# Designing a minibinder for a bacterial EF-hand protein

The target is an EF-hand domain-containing protein from Gammaproteobacteria, or possibly one domain of it. The site is a helical surface where charged side chains mix with leucines and valines.

Target sequence: MAVSEESRKAFVEHIMLQVFDDQYIDRQEEKKILEEGVKKGLGVEEGLAIMRQTAQEKGLGLERDAEERTKDMLEAFANNDGKVDKKEFEDAMAIFKKHSKGKIHADEMKKRMKKMMVENGWKAKEGFFGKWFSAIEG

The binder is a 72-residue minibinder that begins without a reliable pose on the target.

Starting sequence: NKKRREKRKRFMKRKLAILMRMAARLGGPIGRRLLREIGLIEIDVYMAEDDAEADAAGRKIARIRRKVRRAQ

Computed backbone of the complex, before any changes:
């Protein structure tokens, strides 16, 4: 179904109200925004497209996008030599932080990145005395 | 497991697309209500991060399929 310009503009305004203070949309906010769009007759694919375009145009961070970029980096590192070392993990975490606008605490970022690696079978490179990955809670 | 979950999501999205077309053909308030419910389920599929969430979305698809069939 084609989206009217009036409907698109109203949805953009709704998005901008959600990000008023921090230029960042987490997963819960993303779901809520998409649900409001559906309730007002906006298709899910149209709502996603508008959100991505708005984030690009207004310089907003989307948590889902930040996590996808982080996963892509971790995958690339894991495929390079079979394991993700500490420096590579920290490099990926810096990208996660940048694209999440610094709104996620470091401990929480590490937990999510560990979950990404475990779920996808990407192994960490740990030395005998450097169990940096095993020490991550979660 | 990620590849299996993504393949599963593709099947769920195809089922929802068929149901969406059926609901659209119904029209009126009933059709619009069904389209809304299908859209909310589509979001659940999009946002699912584990097998439990995907299973829950699958049960919702089964329920909405019955509602769409009954409305025809």
């Amino acid at each position: 179904m084609a989206v009217s310009e009036e409907s698109r503009k109203a949805f953009v305004e709704h998005i901008m109200l959600q990000v008023f203070d921090d230029q960042y949309i987490d997963r819960q906010e993303e779901k809520k925004i998409l649900e409001e769009g559906v309730k007002k007759g906006l298709g899910v694919e149209e709502g996603l497209a508008i959100m991505r375009q708005t984030a690009q145009e207004k310089g907003l961070g989307l948590e889902r996008d930040a996590e996808e970029r982080t996963k892509d980096m971790l995958e690339a590192f894991a495929n390079n030599d079979g394991k993700v070392d500490k420096k590579e993990f920290e490099d990926a975490m810096a990208i996660f932080k940048k694209h999440s606008k610094g709104k996620i605490h470091a401990d929480e970022m590490k937990k999510r990145m560990k979950k990404m690696m475990v779920e996808n079978g990407w192994k960490a490179k740990e030395g005998f005395f450097g169990k940096w990955f095993s020490a991550i809670e979660g | 497991n990620k590849k299996r979950r993504e393949k599963r999501k593709r099947f769920m999205k195809r089922k929802l697309a068929i149901l969406m077309r059926m609901a659209a053909r119904l029209g009126g308030p009933i059709g619009r209500r069904l389209l809304r419910e299908i859209g909310l389920i589509e979001i659940d599929v999009y946002m699912a991060e584990d097998d439990a969430e995907a299973d829950a979305a699958g049960r919702k698809i089964a329920r909405i399929r019955r509602k769409v069939r009954r409305a025809q």

Every structure and binding outcome described here comes from computational prediction rather than measurement. Each mutant is made from, and compared with, the baseline, meaning the best design so far. Edits are always in the binder, and target residues are labelled as such.

## Helix 2 and the middle of the site

What does R36K+E42P, a pair of edits in helix 2, do to binding?

Prediction: Predicted affinity is essentially unchanged, and the starting design remains the baseline. Lysine preserves a positive charge, while proline removes a negative one and tends to disrupt helices. Neither design docks reliably, so the tie says little about whether a formed interface would tolerate these edits.

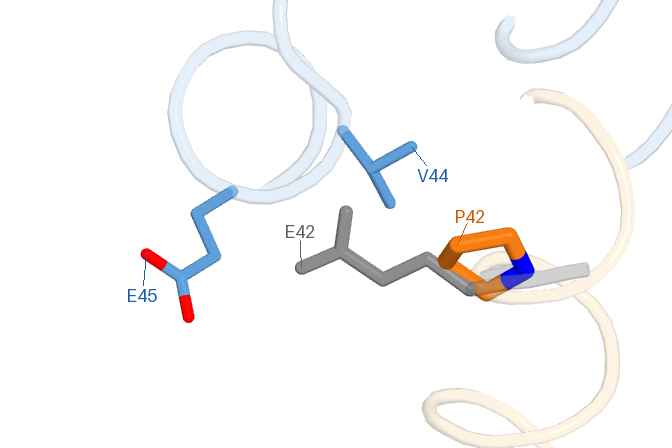
E42P is shown with target V44 and E45, with the old side chain gray, the new one orange and target residues blue. Here and below, any dashes link polar atoms that lie close in one sampled model; the text counts only contacts that most of the models share.

How does R36Y+M47D, also in helix 2, compare?

Prediction: Predicted binding is weaker, so the baseline stands. An aromatic ring replaces a charged side chain, and a short acid replaces a flexible, nonpolar one. With no dependable pose before or after, contacts cannot explain the loss or assign it to either edit.

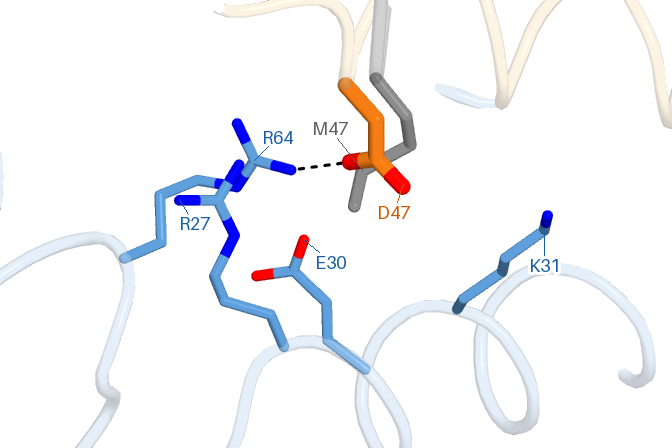
M47D is shown with target R27, E30, K31 and R64.

What happens when I43V trims one carbon from a helix 2 side chain?

Prediction: Predicted affinity increases, and I43V is carried forward. The binder now takes a defined pose, with V43 resting against target L34 and E35. Isoleucine and valine are both hydrophobic and branch next to the backbone, so the gain probably reflects size, with valine letting the helix sit closer.

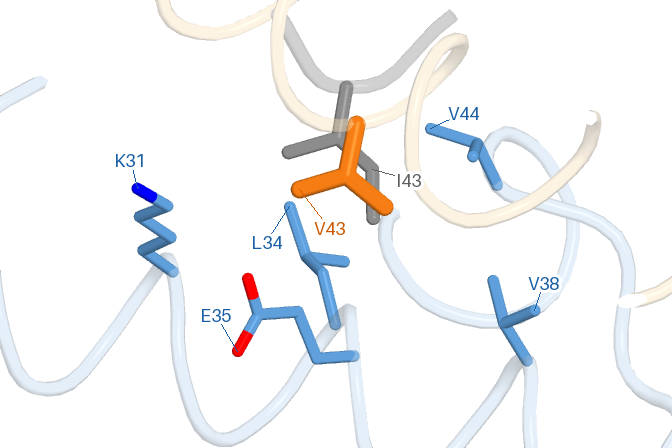
I43V is shown with target K31, L34, E35, V38 and V44.

What does leucine do at the same position, in V43L?

Prediction: This edit is predicted to weaken binding, and valine stays. The packing against target L34 and E35 gives way to an uncertain pose. Leucine and isoleucine are each one carbon larger than valine, which suggests that room is limited here.

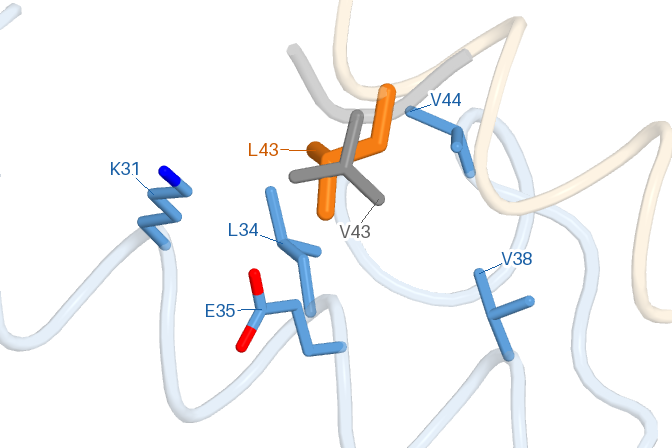
V43L is shown with target K31, L34, E35, V38 and V44.

How does the binder respond to V43N+Y46M?

Prediction: Predicted affinity decreases sharply, and neither edit is kept. In the baseline, V43 meets target L34 and E35, while binder Y46 lies against target L34, V44, L48 and R64 and hydrogen-bonds to target E30 and R64. The mutant has no settled pose. A polar amide may suit the valine's spot poorly, and methionine lacks tyrosine's ring and hydroxyl, but the two effects cannot be separated.

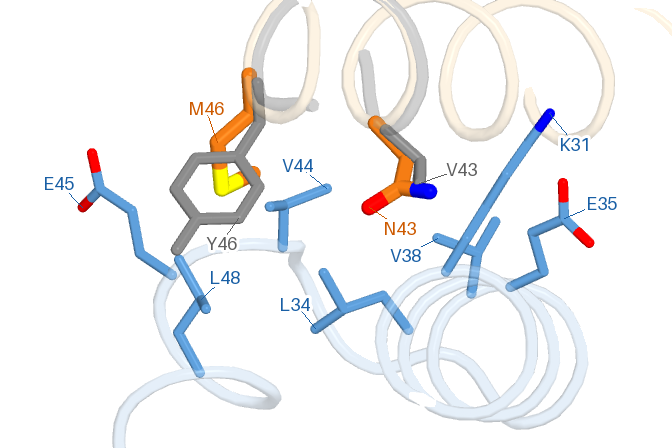
V43N+Y46M is laid onto the earlier design's pose, with target K31, L34, E35, V38, V44, E45 and L48.

## Along helix 2, from position 36 to position 47

What follows when R36T swaps a long, charged side chain for a small, polar one?

Prediction: Predicted binding is stronger, and this mutant becomes the baseline. Binder R36 touches target K39, bringing two positive charges together. Threonine keeps the contact without the charge, so relief of repulsion is the likely benefit.

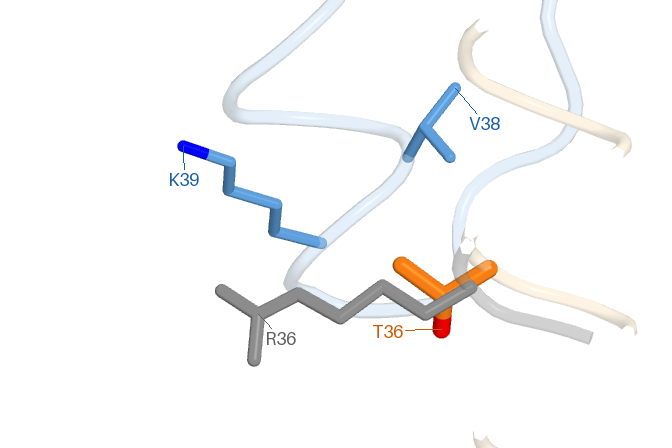
R36T is shown with target V38 and K39.

Where does V43L+M47H stand against this baseline?

Prediction: The pair is predicted to weaken binding greatly and is dropped. Before the edits, V43 contacts target L34 and E35, and binder M47 lies along target R27, E30 and K31. Afterward the binder cannot be placed with confidence. V43L is unfavorable alone on the previous baseline, but histidine's share is not isolated here.

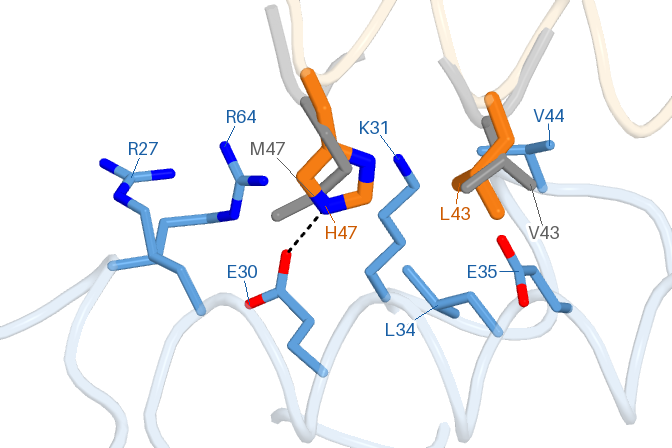
V43L+M47H is shown with target R27, E30, K31, L34, E35, V44 and R64.

What is the effect of trading an acid for an aromatic ring with E42F?

Prediction: Predicted affinity holds about level, so glutamate stays. Both side chains touch target V44. The mutant also brings binder V43 against target V44 and binder M47 against target R64, showing that extra contacts need not improve a design.

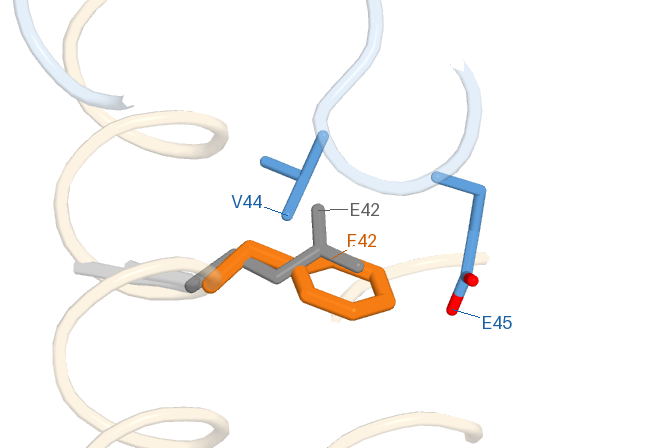
E42F is shown with target V44 and E45.

How does M47R, which keeps a long side chain but adds a charge, fare?

Prediction: Predicted binding is much weaker, and methionine is retained. M47 packs against target R27, E30 and K31, whereas the arginine mutant finds no clear pose. Methionine probably uses the carbon stems of those charged residues. Arginine could pair with target E30, but it would also bring positive charge toward target R27 and K31.

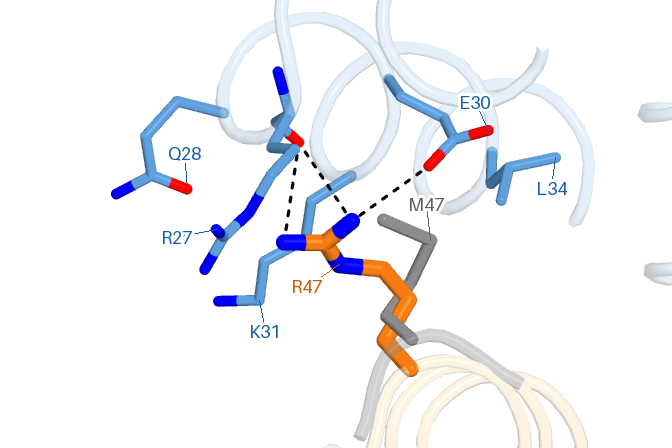
M47R is shown with target R27, Q28, E30, K31 and L34.

What does replacing another helix 2 acid, through D44H, change?

Prediction: There is little change in predicted affinity, and the baseline keeps D44. The aspartate forms a salt bridge with target K31 but also sits near the negative charge of target E35. Histidine makes no consistent target contact, so losing both the attraction and the repulsion may roughly cancel out.

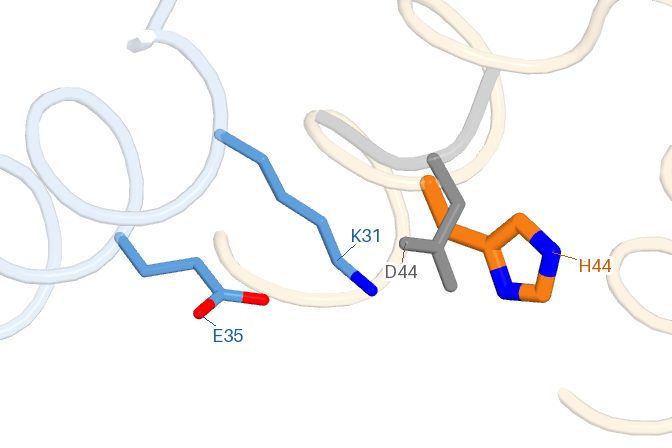
D44H is shown with target K31 and E35.

What about M47K, with a side chain unbranched like methionine's?

Prediction: Predicted affinity decreases steeply, and the edit is discarded. The binder shifts, and position 47 exchanges its packing on target R27, E30 and K31 for a hydrogen bond to the backbone of target K98. Binder V43 also loses contact with target E35. As with arginine, a positive charge seems poorly suited to the original patch.

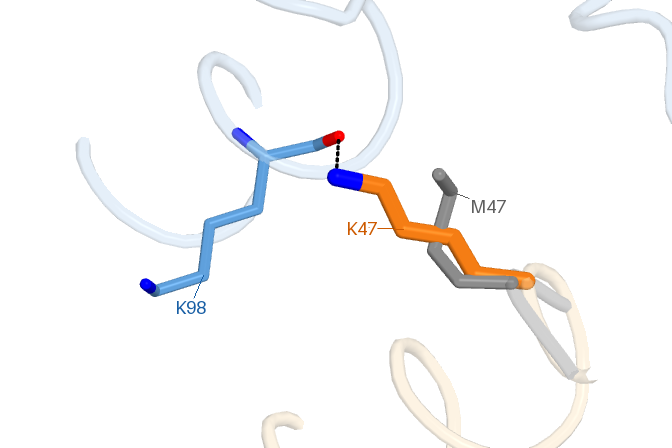
M47K is shown with target K98, with the old binder laid onto the new pose.

## Helix 1 and the binder's N-terminus

What comes of K2P+A24K, both in helix 1?

Prediction: Together the edits are predicted to strengthen binding, and both enter the baseline. Binder K2 lies near the like charge of target K71, whereas P2 rests on target E119. Position 24 makes no lasting target contact in either form. Removing repulsion at position 2 is a plausible explanation, although neither edit is tested alone.

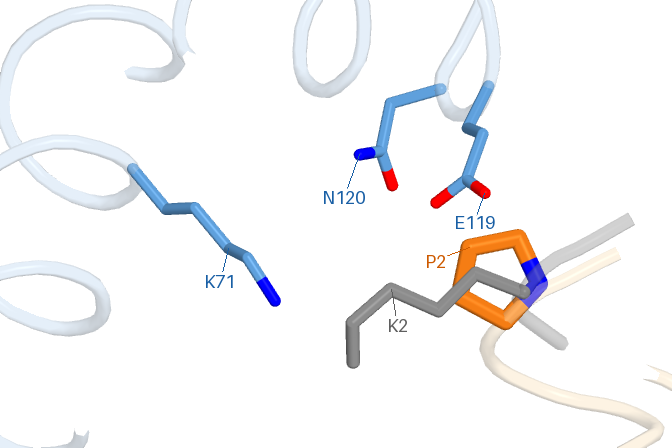
K2P is shown with target K71, E119 and N120.

How does threonine compare with that proline, in P2T?

Prediction: Predicted binding is about as strong, and P2 remains. Packing against target E119 is replaced by a hydrogen bond to target N120. Proline itself therefore seems dispensable, and what the two residues usefully share may be their lack of positive charge.

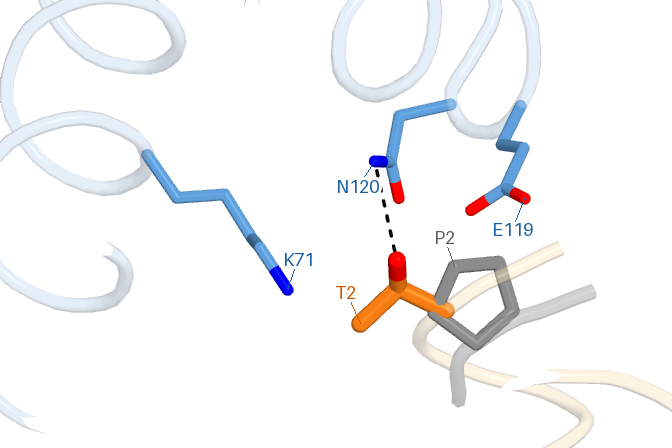
P2T is shown with target K71, E119 and N120.

What does K13R do farther along helix 1?

Prediction: The edit leaves predicted affinity about where it is and is not adopted. Neither lysine nor arginine engages the target steadily, and the charge is preserved, so the interface probably feels little difference.

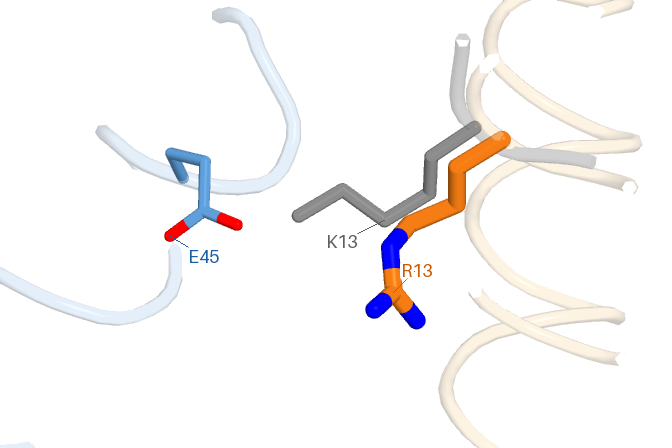
K13R is shown with target E45.

## Helix 2 and the adjoining loop

Back in helix 2, what is the result of T36N+M47Y?

Prediction: Predicted affinity decreases, leaving the baseline as it is. Position 36 trades packing on target K39 for a hydrogen bond to the backbone of target V38. Y47 preserves methionine's contacts with target R27, E30 and K31, including a backbone hydrogen bond to target R27. It also reaches target R64 and hydrogen-bonds to target E30, while binder L40 and V43 gain contacts with target K39 and K31, respectively.

However, binder Y46 loses its hydrogen bond to target E30 and its packing on target L34. The neighboring tyrosines may compete, but the contacts do not settle the cause or which edit is responsible.

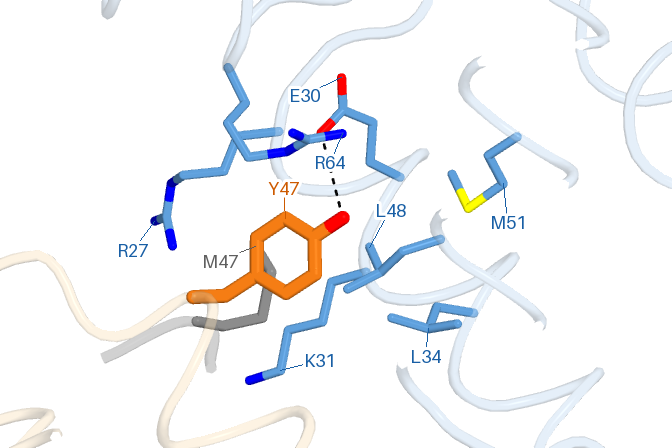
M47Y is shown with target R27, E30, K31, L34, L48, M51 and R64.

How does L35A+E42Q, in the same helix, affect binding?

Prediction: Predicted binding is stronger, and both edits are carried forward. Position 35 has no steady hold on the target before or after. Q42 keeps glutamate's contact with target V44 while removing a negative charge near target E45. Binder P2 gains contact with target N120, and binder V43 with target K31 and V44. Meanwhile, binder Y46 loses its packing on target L34 and its hydrogen bonds to target E30 and R64.

Reduced repulsion may help, but E42F also removes the charge, without benefit on an earlier baseline. The gain can only be credited to the pair.

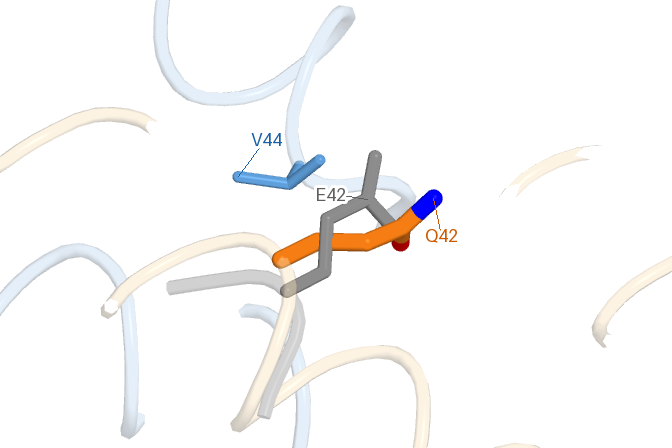
E42Q is shown with target V44.

What does M47H do on its own?

Prediction: Histidine is predicted to weaken binding, so M47 stays. Methionine now spans target R27, E30, K31, L34 and R64, of which histidine touches only K31. The shorter, more polar ring apparently cannot follow this surface as a flexible chain does.

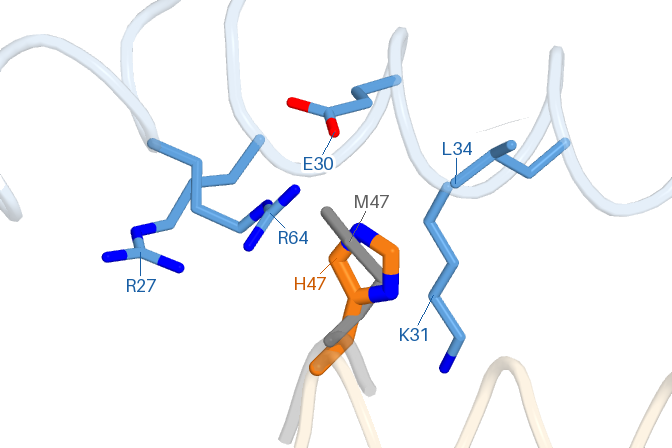
M47H is shown with target R27, E30, K31, L34 and R64.

How does a small, polar residue in the middle of helix 2 perform, in L40T?

Prediction: Predicted affinity decreases, and leucine is kept. L40 lies across target E35, V38 and K39, while threonine only grazes target V38. The loss of nonpolar packing is the likely cost.

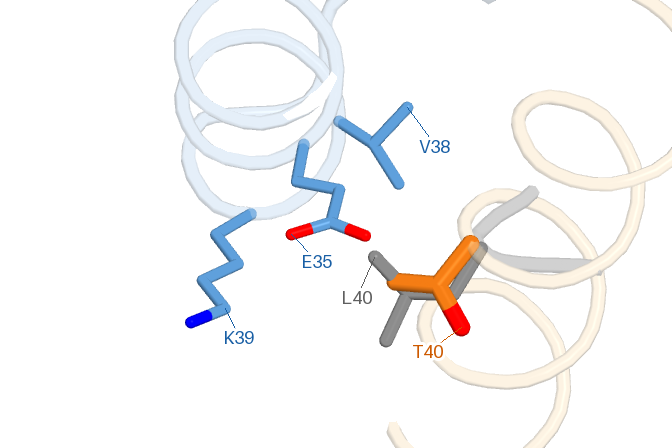
L40T is shown with target E35, V38 and K39.

What happens with L40I+E49D, which edits both helix 2 and the loop after it?

Prediction: Predicted binding is comparable, and the baseline is unchanged. Isoleucine retains contact with target E35 and K39, though not V38. Like E49, D49 packs against target R27, forms a salt bridge with it and sits near the like charge of target E67. It also adds a salt bridge to target K71. These conservative edits appear tolerated, at least together.

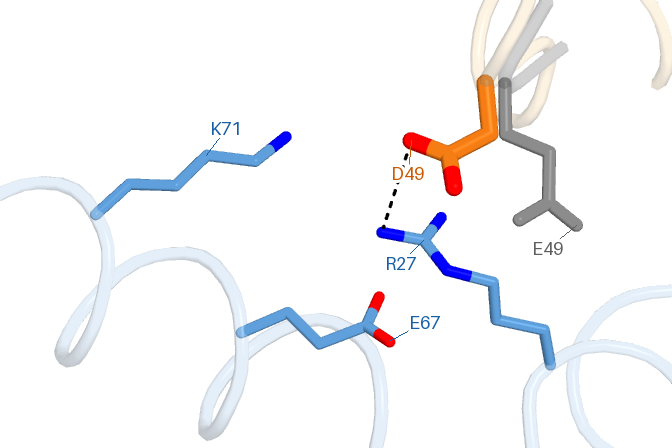
E49D is shown with target R27, E67 and K71.

## The whole interface

The best design is K2P+A24K+L35A+R36T+E42Q+I43V. Its predicted binding is far stronger than the starting design's, and its interface is modelled with confidence.

Final sequence: NPKRREKRKRFMKRKLAILMRMAKRLGGPIGRRLATEIGLIQVDVYMAEDDAEADAAGRKIARIRRKVRRAQ

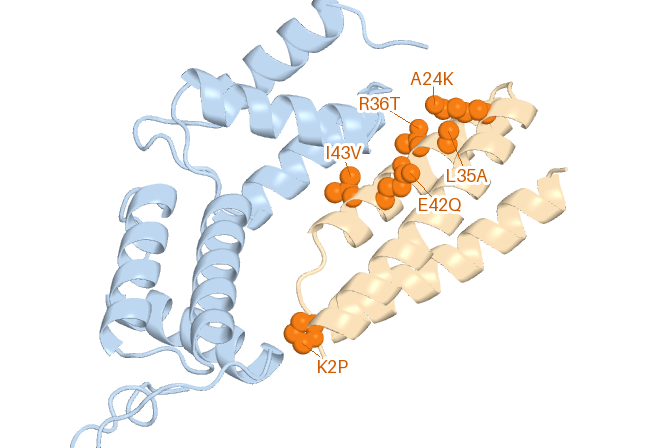
The final complex is shown with the target pale blue, the binder pale orange and side chains that differ from the start as orange spheres.

The predictions favor an interface carried by binder L40, V43, Y46 and M47 on helix 2. Position 43 does best with a small hydrophobic side chain, valine, against target K31, L34, E35 and V44. Position 47 favors flexible, uncharged methionine, and position 40 a larger aliphatic residue such as leucine or possibly isoleucine. Y46 packs against target V44, E45 and L48 and hydrogen-bonds to target E45, though its contribution is never isolated.

Around this core, the predictions favor uncharged residues: threonine at binder position 36, proline or threonine at position 2 and, less certainly, glutamine at position 42. Binder D44 and E49 form salt bridges with target K31 and R27, respectively, although D44 can give way to histidine at little predicted cost.

The choices to avoid, by these predictions, are leucine or isoleucine at position 43, threonine at position 40, arginine at position 36, and histidine or especially a positive charge at position 47.